User: A lone tryptophan, the only one in the target, lies in a strand at the site this nanobody faces. The target is an IPT/TIG domain-containing protein from Candidatus Nitrosotalea sp. TS.

Target sequence: MTIQLDKSPPIYSTGSLVQISGTGAGQQVGVIISILASNSTLVTLDIQSTNRGDYSTEWLVPTSFSTGSYTVQVKTIVGTITTPITIQ

Starting nanobody: QVQLVESGGGSVQAGGSLRLSCAASGRTSDIYQIAWFRQAPGKERENVAVIDFEGGTPYYAESVKGRFTISRDNAKNTVYLQMNSLKPEDTAVYYCAATVILGRTSGNLKARLYWGQGTQVTVSS

A model of the two together, with the target as the first chain:
């Protein structure tokens, strides 16, 4: 299972759109995408994977979202993967 | 569920103005933010402006700062994009998008992004 953000390095401003995608999630399964601060879940997106096991969604960063380092977590029946994201 | 309908698009000469509307219906009390995006032919969709319903300063893309203003009318569940000093490069299909809160637990916001169908804006020289 993979995870990809549309920017490298993954640095976003408040108000910007973050594109989150990946592969190997399992066919037509639930995909839970979370934005984590340390050990707290701040935002959860709930989508479904394709019949090829791909997933893609977008997160619009609130204009009042606190700047800092966060973790994007993707969780499916196949497993869990994370990647860092920075909001500045 | 939330439905979004854009209106106010059309053709205008460079230097002119248009006002786009994004009318929300359905469970509108759960809307957290509304944004305008645009997509020109052969280009990727880009963010234009964002307004958060819980306050804060609206976001504007650098290419539209000082020319476009996003505003909100809570009584009508409508968000507007006032577009002034229009340029040919502003030609695009404009979409509104809304983040809807589906649930809250211990500081976690369960959210979903909804998109409208788009409205065409054409700016001629």
């Amino acid at each position: 299972m993979t995870i990809q953000l549309d920017k490298s390095p993954p640095i976003y401003s408040t108000g910007s759109l973050v594109q989150i995608s990946g592969t190997g999630a399992g066919q037509q399964v639930g995909v839970i995408i979370s934005i984590l601060a340390s050990n707290s879940t701040l935002v959860t997106l709930d989508i479904q994977s394709t019949n090829r096991g791909d997933y893609s969604t977008e997160w619009l960063v609130p204009t009042s979202f606190s700047t800092g380092s966060y973790t994007v977590q993707v969780k499916t029946i196949v497993g869990t993967i994370t990647t860092p994201i920075t909001i500045q | 569920q939330v439905q979004l309908v854009e209106s106010g698009g059309g053709s205008v000469q460079a230097g002119g103005s248009l006002r786009l509307s994004c009318a929300a219906s359905g469970r509108t009390s759960d809307i957290y933010q509304i944004a305008w995006f645009r997509q020109a032919p052969g280009k990727e969709r880009e963010n234009v402006a964002v307004i958060d319903f819980e306050g804060g300063t609206p976001y504007y893309a650098e290419s539209v700062k000082g020319r476009f203003t996003i505003s909100r009318d809570n009584a009508k569940n409508t968000v507007y994009l006032q577009m002034n000093s229009l340029k040919p490069e502003d030609t695009a299909v404009y979409y509104c998008a809304a983040t809807v809160i589906l649930g809250r637990t211990s500081g976690n916001l369960k959210a979903r992004l909804y998109w409208g169908q788009g409205t065409q804006v054409t700016v001629s020289s």

How do they meet?

Advisor: The structures and outcomes here come from a prediction model, with no binding measured. Numbering is sequential along each chain, not an antibody scheme. The nanobody's CDR3 pairs backbone to backbone with the target strand at Leu42 and Thr44. CDR1 and CDR2 meet target Gly15 and the stretch from Leu60 to Ser64, just past that tryptophan, Trp59.

User: What does glutamine in place of Ala111, in CDR3, do?

Advisor: It is far superior by the score and becomes the best design so far. Alanine offers only a backbone hydrogen bond to target Thr44. Glutamine keeps it and also packs against target Val43 and Leu45, so its length probably covers hydrophobic surface that a methyl group cannot reach.

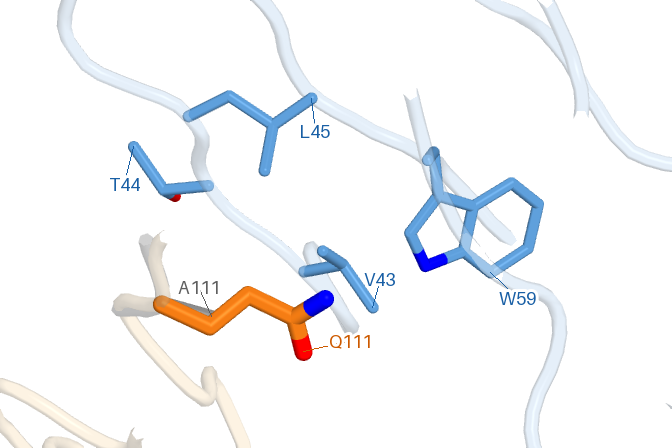
Glutamine in place of Ala111 beside target Val43, Thr44, Leu45 and Trp59, with the old side chain gray, the new orange and the target blue. These views use one predicted model apiece and draw its polar contacts as dashes; a bond that most other predictions lack is treated as absent in the text.

User: And lysine in place of Asp52 with asparagine in place of Tyr59, both in CDR2?

Advisor: That variant is computed to be strongly unfavorable. Lysine loses aspartate's hydrogen bond to target Thr63, while asparagine trades tyrosine's packing on target Gly15 for Thr63. Binder contacts with target Leu60 and Pro62 also go, suggesting a wider shift that either replacement could cause.

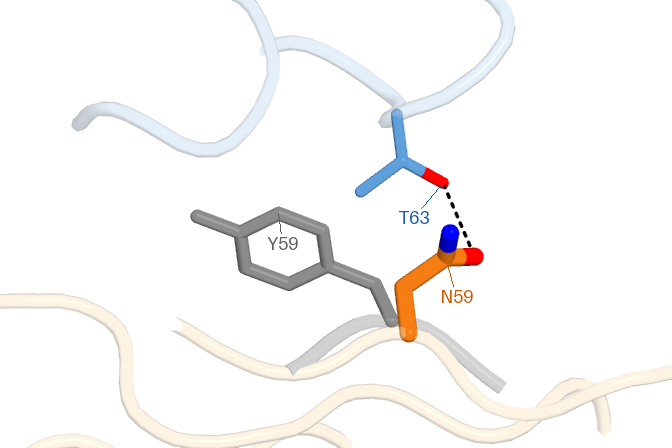
Asparagine in place of Tyr59 near target Thr63, with the old binder laid onto the new pose.

User: What about lysine in place of Thr57, also in CDR2?

Advisor: The score is essentially level, so Thr57 stays. Both side chains only graze target Thr63, and the added charge presumably points into solvent.

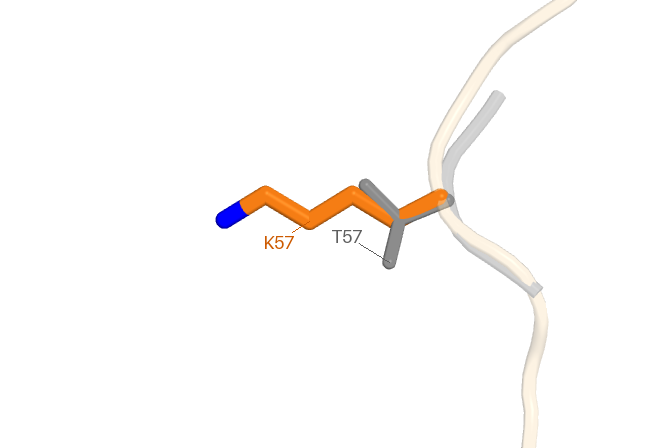
Lysine in place of Thr57, with no target residue close enough to draw.

User: How about glutamine in place of Tyr32 in CDR1, with phenylalanine in place of Leu113 in CDR3?

Advisor: The pair is inferior by the score. Phenylalanine packs against target Leu17, Glu58 and Leu60, which leucine only brushes. However, glutamine gives up tyrosine's contact with target Pro62, and binder Trp115 loses its hydrogen bond to target Glu58. Either replacement may be responsible.

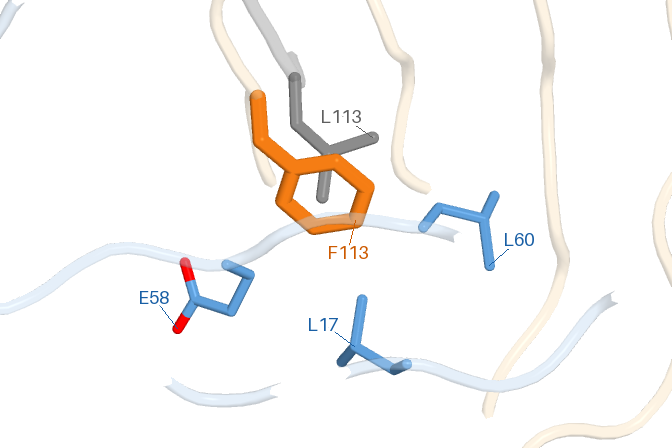
Phenylalanine in place of Leu113 beside target Leu17, Glu58 and Leu60.

User: Histidine in place of Tyr32, with leucine in place of Asp52?

Advisor: This is computed to be very unfavorable. The model cannot place the nanobody reliably, so the new contacts are unknown. The original residues hold target Pro62 and Thr63, and disturbing both may loosen that loop's hold on the binder.

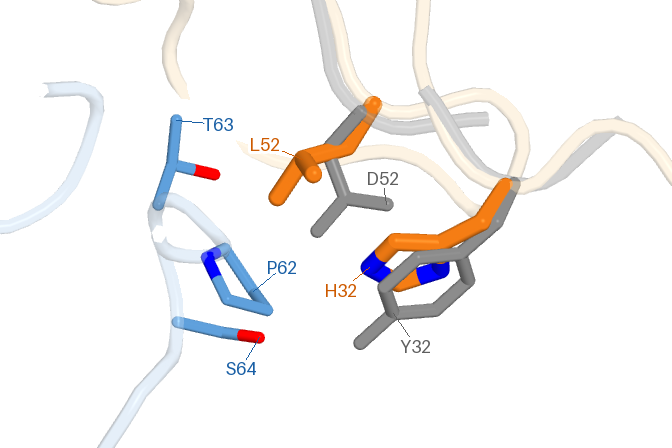
Histidine in place of Tyr32 and leucine in place of Asp52, laid onto the earlier pose near target Pro62, Thr63 and Ser64.

User: What happens with threonine in place of Leu113 alone?

Advisor: It is far inferior by the score, and no dependable pose emerges. Leucine's light contact with target Leu17, Glu58 and Leu60 hardly explains so large an effect. A shorter, more polar residue may cover that patch poorly or unsettle CDR3.

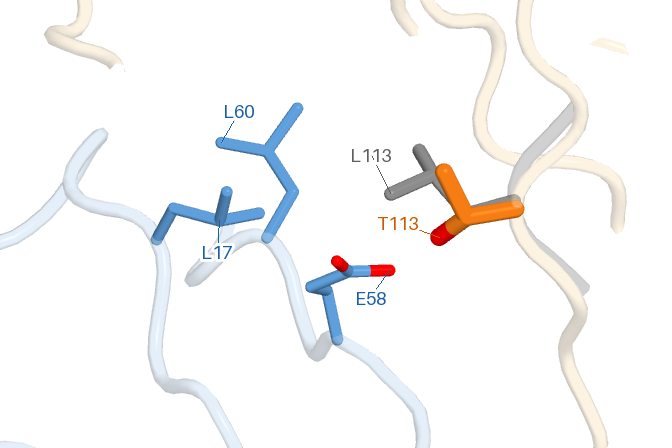
Threonine in place of Leu113 near target Leu17, Glu58 and Leu60.

User: And lysine in place of Tyr32 alone?

Advisor: The computed effect is strongly unfavorable. Tyrosine rests against target Pro62, whereas lysine only skims it, and binder Val50 leaves target Gly15. Proline's nonpolar ring probably prefers a hydrophobic partner to a flexible, charged one.

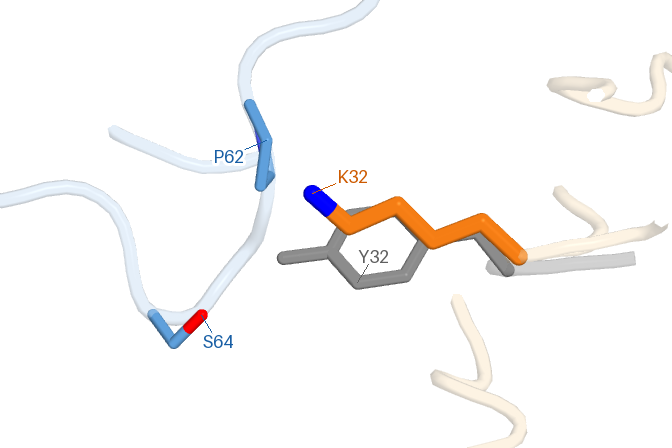
Lysine in place of Tyr32 near target Pro62 and Ser64.

User: In CDR3, what of serine in place of Thr99 with glycine in place of Ser106?

Advisor: Together they are inferior by the score. Position 99 still grazes target Leu60, but position 106 loses its faint contact with target Thr41, and binder Gln111 comes off target Leu45. Trimming these side chains may leave the loop less well supported.

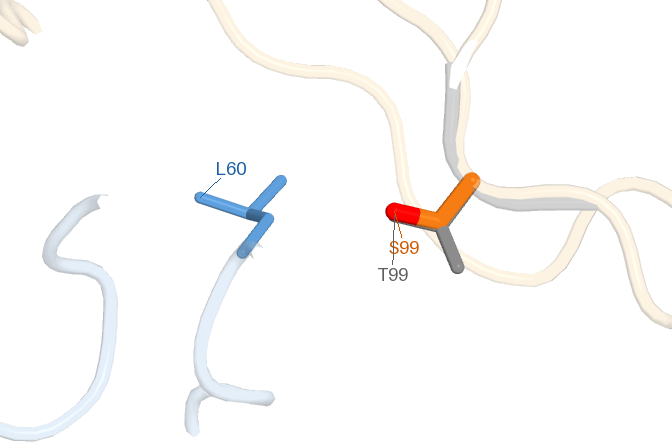
Serine in place of Thr99 near target Leu60.

User: Leucine in place of Thr99?

Advisor: It is computed to be very unfavorable, with no trustworthy pose. Threonine makes only slight contact with target Leu60, so contacts explain little. Its compact, branched shape may suit the base of CDR3.

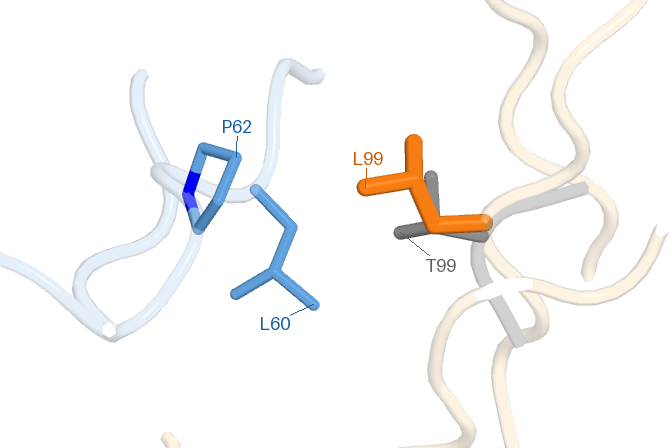
Leucine in place of Thr99 near target Leu60 and Pro62.

User: What about arginine in place of Tyr59 in CDR2, with lysine in place of Arg112 in CDR3?

Advisor: This variant is superior by the score and is now the best design so far. Where tyrosine packs on target Gly15, arginine hydrogen-bonds to the backbone and side chain of target Thr14 and packs against Thr63. A long donor plausibly suits these polar loops. Position 112 has no lasting target contact with either residue, but the two effects are not separated.

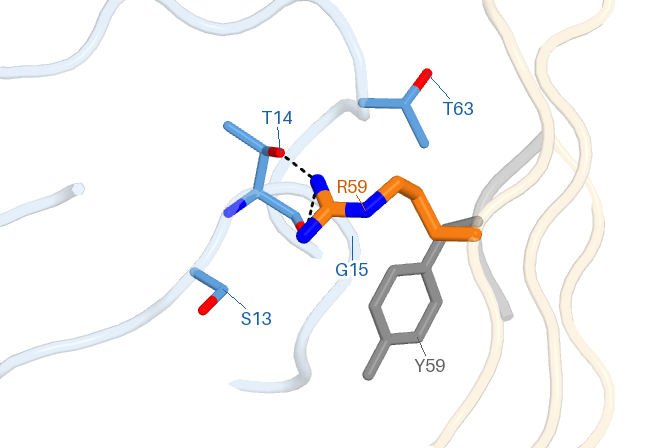
Arginine in place of Tyr59 beside target Ser13, Thr14, Gly15 and Thr63.

User: Leucine in place of Asn108 with phenylalanine in place of Leu109, both in CDR3?

Advisor: The pair is computed to be unfavorable. Asparagine hydrogen-bonds to the backbone and side chain of target Thr44, whereas leucine only packs against Thr41 and Thr44. Position 109 also loses its backbone bond to target Leu42, so the strand pairing seems to fray.

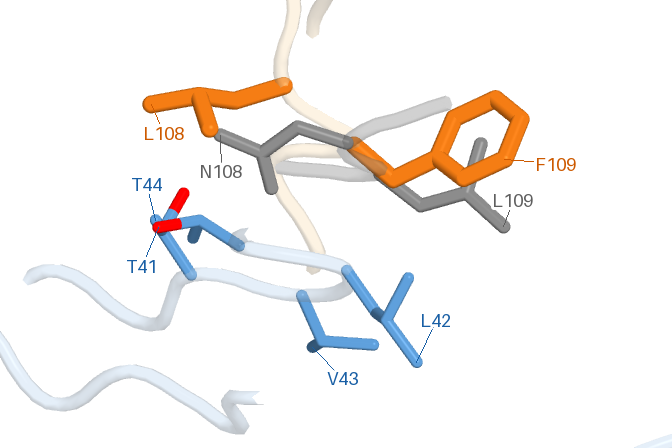
Leucine in place of Asn108 and phenylalanine in place of Leu109 along target Thr41, Leu42, Val43 and Thr44.

User: Just before them in the loop, asparagine in place of Gly107?

Advisor: The computed effect is neutral, and glycine stays. Asparagine brushes target Ser40 as well as Thr41 and Leu42, and binder Lys110 gains packing on target Asp46. There appears to be room here but little to grip.

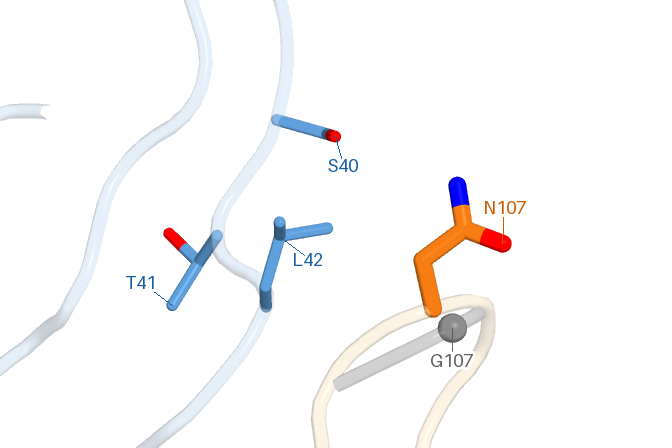
Asparagine in place of Gly107 near target Ser40, Thr41 and Leu42.

User: Lysine in place of Tyr32, together with phenylalanine in place of Leu109?

Advisor: By the score, this is far inferior. Phenylalanine keeps the backbone bonds to target Leu42 and Thr44. Lysine loses both the packing on target Pro62 and a hydrogen bond that tyrosine now makes to Ser64. Given its earlier result alone, lysine is the likelier cause.

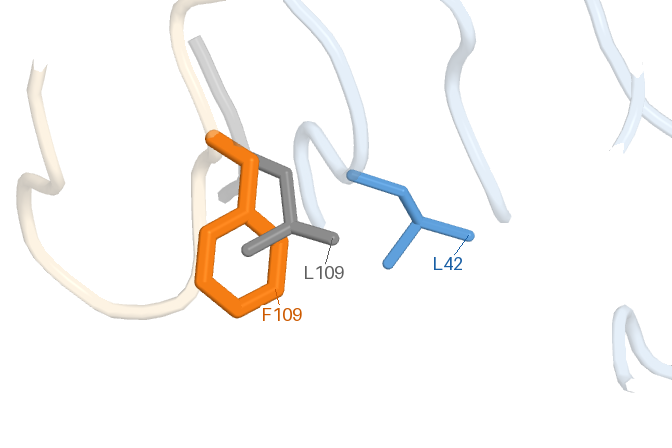
Phenylalanine in place of Leu109 beside target Leu42.

User: What of asparagine in place of Gly107 with tyrosine in place of Lys110, also in CDR3?

Advisor: The score barely moves, and neither is kept. Asparagine again only brushes the target, while tyrosine packs on target Thr44, which lysine grazes. Binder Asn108 gains a backbone bond to target Thr41, but binder Tyr32 loses its bond to Ser64, perhaps offsetting the gains.

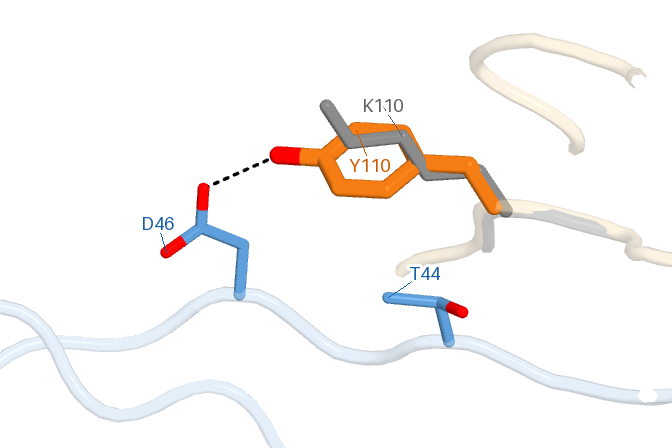
Tyrosine in place of Lys110 near target Thr44 and Asp46.

User: In CDR1, serine in place of Asp30 with aspartate in place of Gln33?

Advisor: These are computed to be neutral and are not carried forward. Position 30 stays clear of the target. Glutamine packs on target Leu60 and bonds to its backbone, while aspartate bonds to target Thr63 instead, apparently an even exchange.

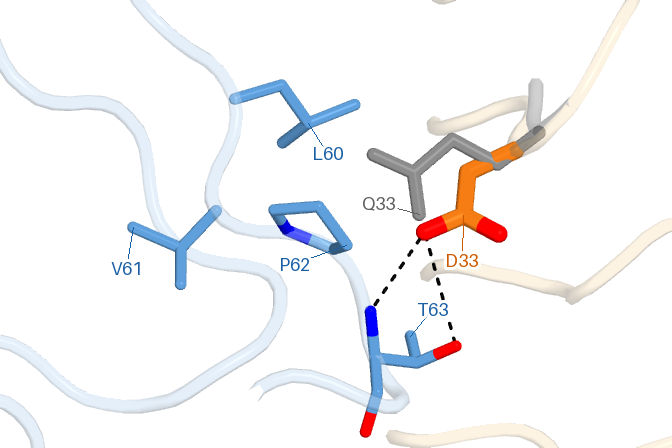
Aspartate in place of Gln33 near target Leu60, Val61, Pro62 and Thr63.

User: Valine in place of Asn108 with tyrosine in place of Gln111?

Advisor: The combination is computed to be strongly unfavorable. Tyrosine keeps glutamine's contacts, reaches target Trp59 and bonds to the backbone of target Leu60, although binder Gln33 loses its own bond there. Valine cannot make asparagine's bonds to target Thr44. That loss, crowding by the ring, or both may outweigh the new contacts.

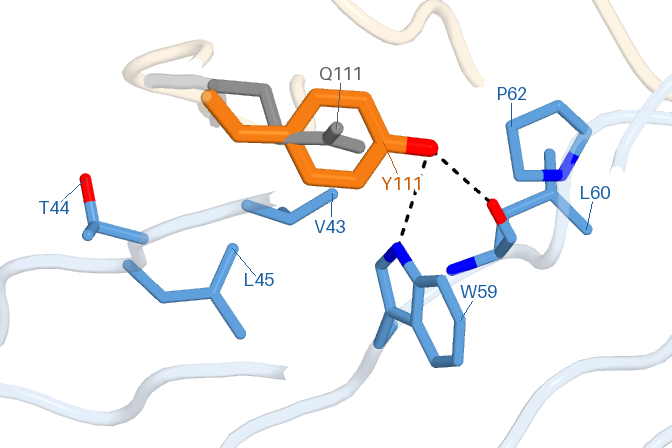
Tyrosine in place of Gln111 among target Val43, Thr44, Leu45, Trp59, Leu60 and Pro62.

User: Tyrosine in place of Arg59, with leucine in place of Gln111?

Advisor: The variant is about equal by the score, so the best design so far stands. Tyrosine gives up the bonds to target Thr14 and returns to Gly15. Leucine keeps target Val43 and the backbone bond to Thr44, but not Leu45. The replacements could each be neutral or could cancel.

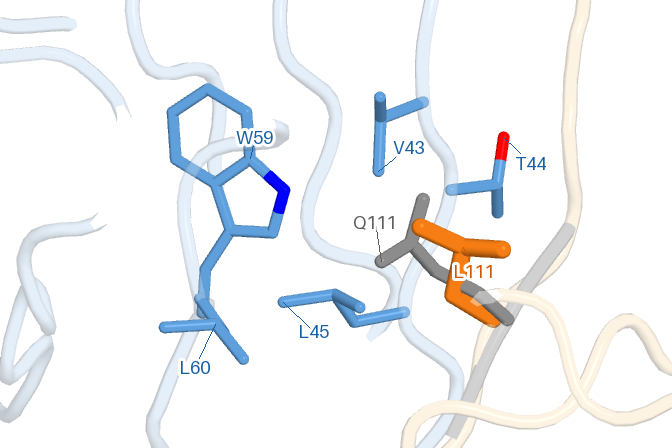
Leucine in place of Gln111 near target Val43, Thr44, Leu45, Trp59 and Leu60.

User: And tyrosine in place of Arg59 with leucine in place of Asn108?

Advisor: That pairing is far inferior by the score. Tyrosine only grazes target Thr14 and Thr63. Leucine packs along target Thr41, Leu42 and Val43 but has no bonds to Thr44. Two polar anchors go at once, and nonpolar packing seemingly cannot make up for them.

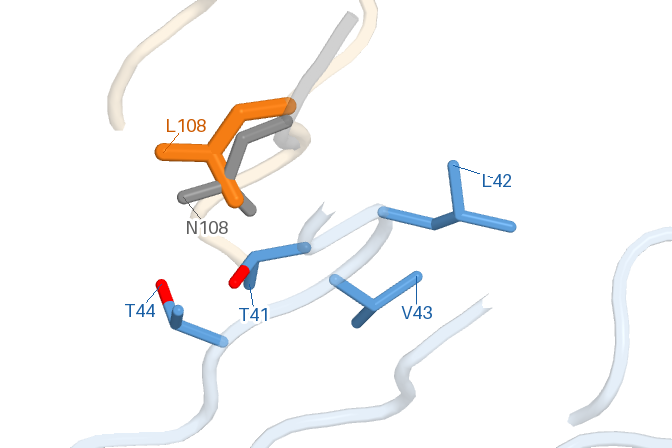
Leucine in place of Asn108 along target Thr41, Leu42, Val43 and Thr44.

User: What about leucine in place of Tyr32 with leucine in place of Gln111?

Advisor: This is computed to be favorable, and both are kept. Binder Leu32 still packs on target Pro62, though the bond to Ser64 is gone. Binder Leu111 again holds target Val43 and the Thr44 backbone, and binder Lys110 gains packing on target Asp46. Nonpolar side chains plausibly suit both spots, but neither replacement is isolated.

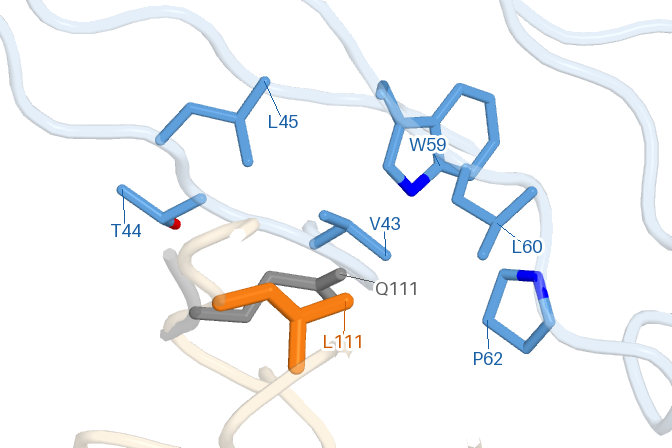
Leucine in place of Gln111 near target Val43, Thr44, Leu45, Trp59, Leu60 and Pro62.

User: Which design is best overall, and what does this target want?

Advisor: That last variant is best, far superior to the start by the score and with a confidently predicted interface. It carries Leu32, Arg59, Leu111 and Lys112.

Final nanobody: QVQLVESGGGSVQAGGSLRLSCAASGRTSDILQIAWFRQAPGKERENVAVIDFEGGTPRYAESVKGRFTISRDNAKNTVYLQMNSLKPEDTAVYYCAATVILGRTSGNLKLKLYWGQGTQVTVSS

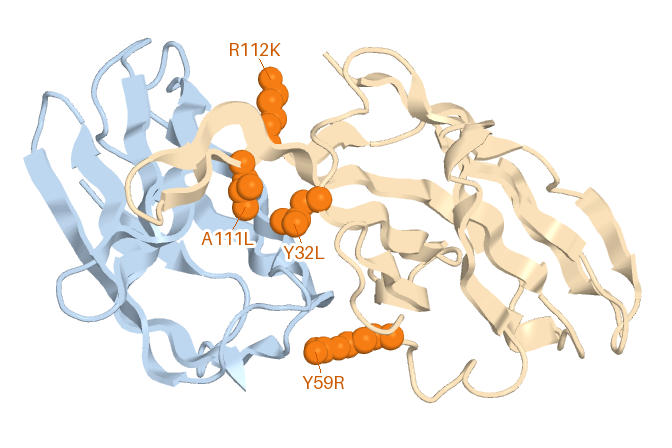
The final complex, with the target pale blue, the binder pale orange and side chains that differ from the start as orange spheres.

The predictions favor a CDR3 paired with target Leu42 and Thr44 through the backbone of binder positions 109 and 111. Position 111 is best served by a side chain long enough to reach target Val43, such as glutamine or leucine. At binder 108 they favor asparagine bonding to target Thr44, since every variant with a nonpolar residue there fares worse, though always alongside another replacement.

They also favor a hydrophobic residue at binder 32 against target Pro62 and, more tentatively, arginine at binder 59 reaching target Thr14. Binder Phe37, Leu113 and Trp115 cover the patch formed by target Leu17, Glu58 and Leu60, and binder Lys110 forms a salt bridge with target Asp46. Binder positions 30, 57 and 107 look tolerant.

The predictions argue against lysine at binder 32, leucine at 99 and threonine at 113, and suggest caution in replacing Asp52. They do not favor extra packing that costs the hydrogen bonds along the paired strand.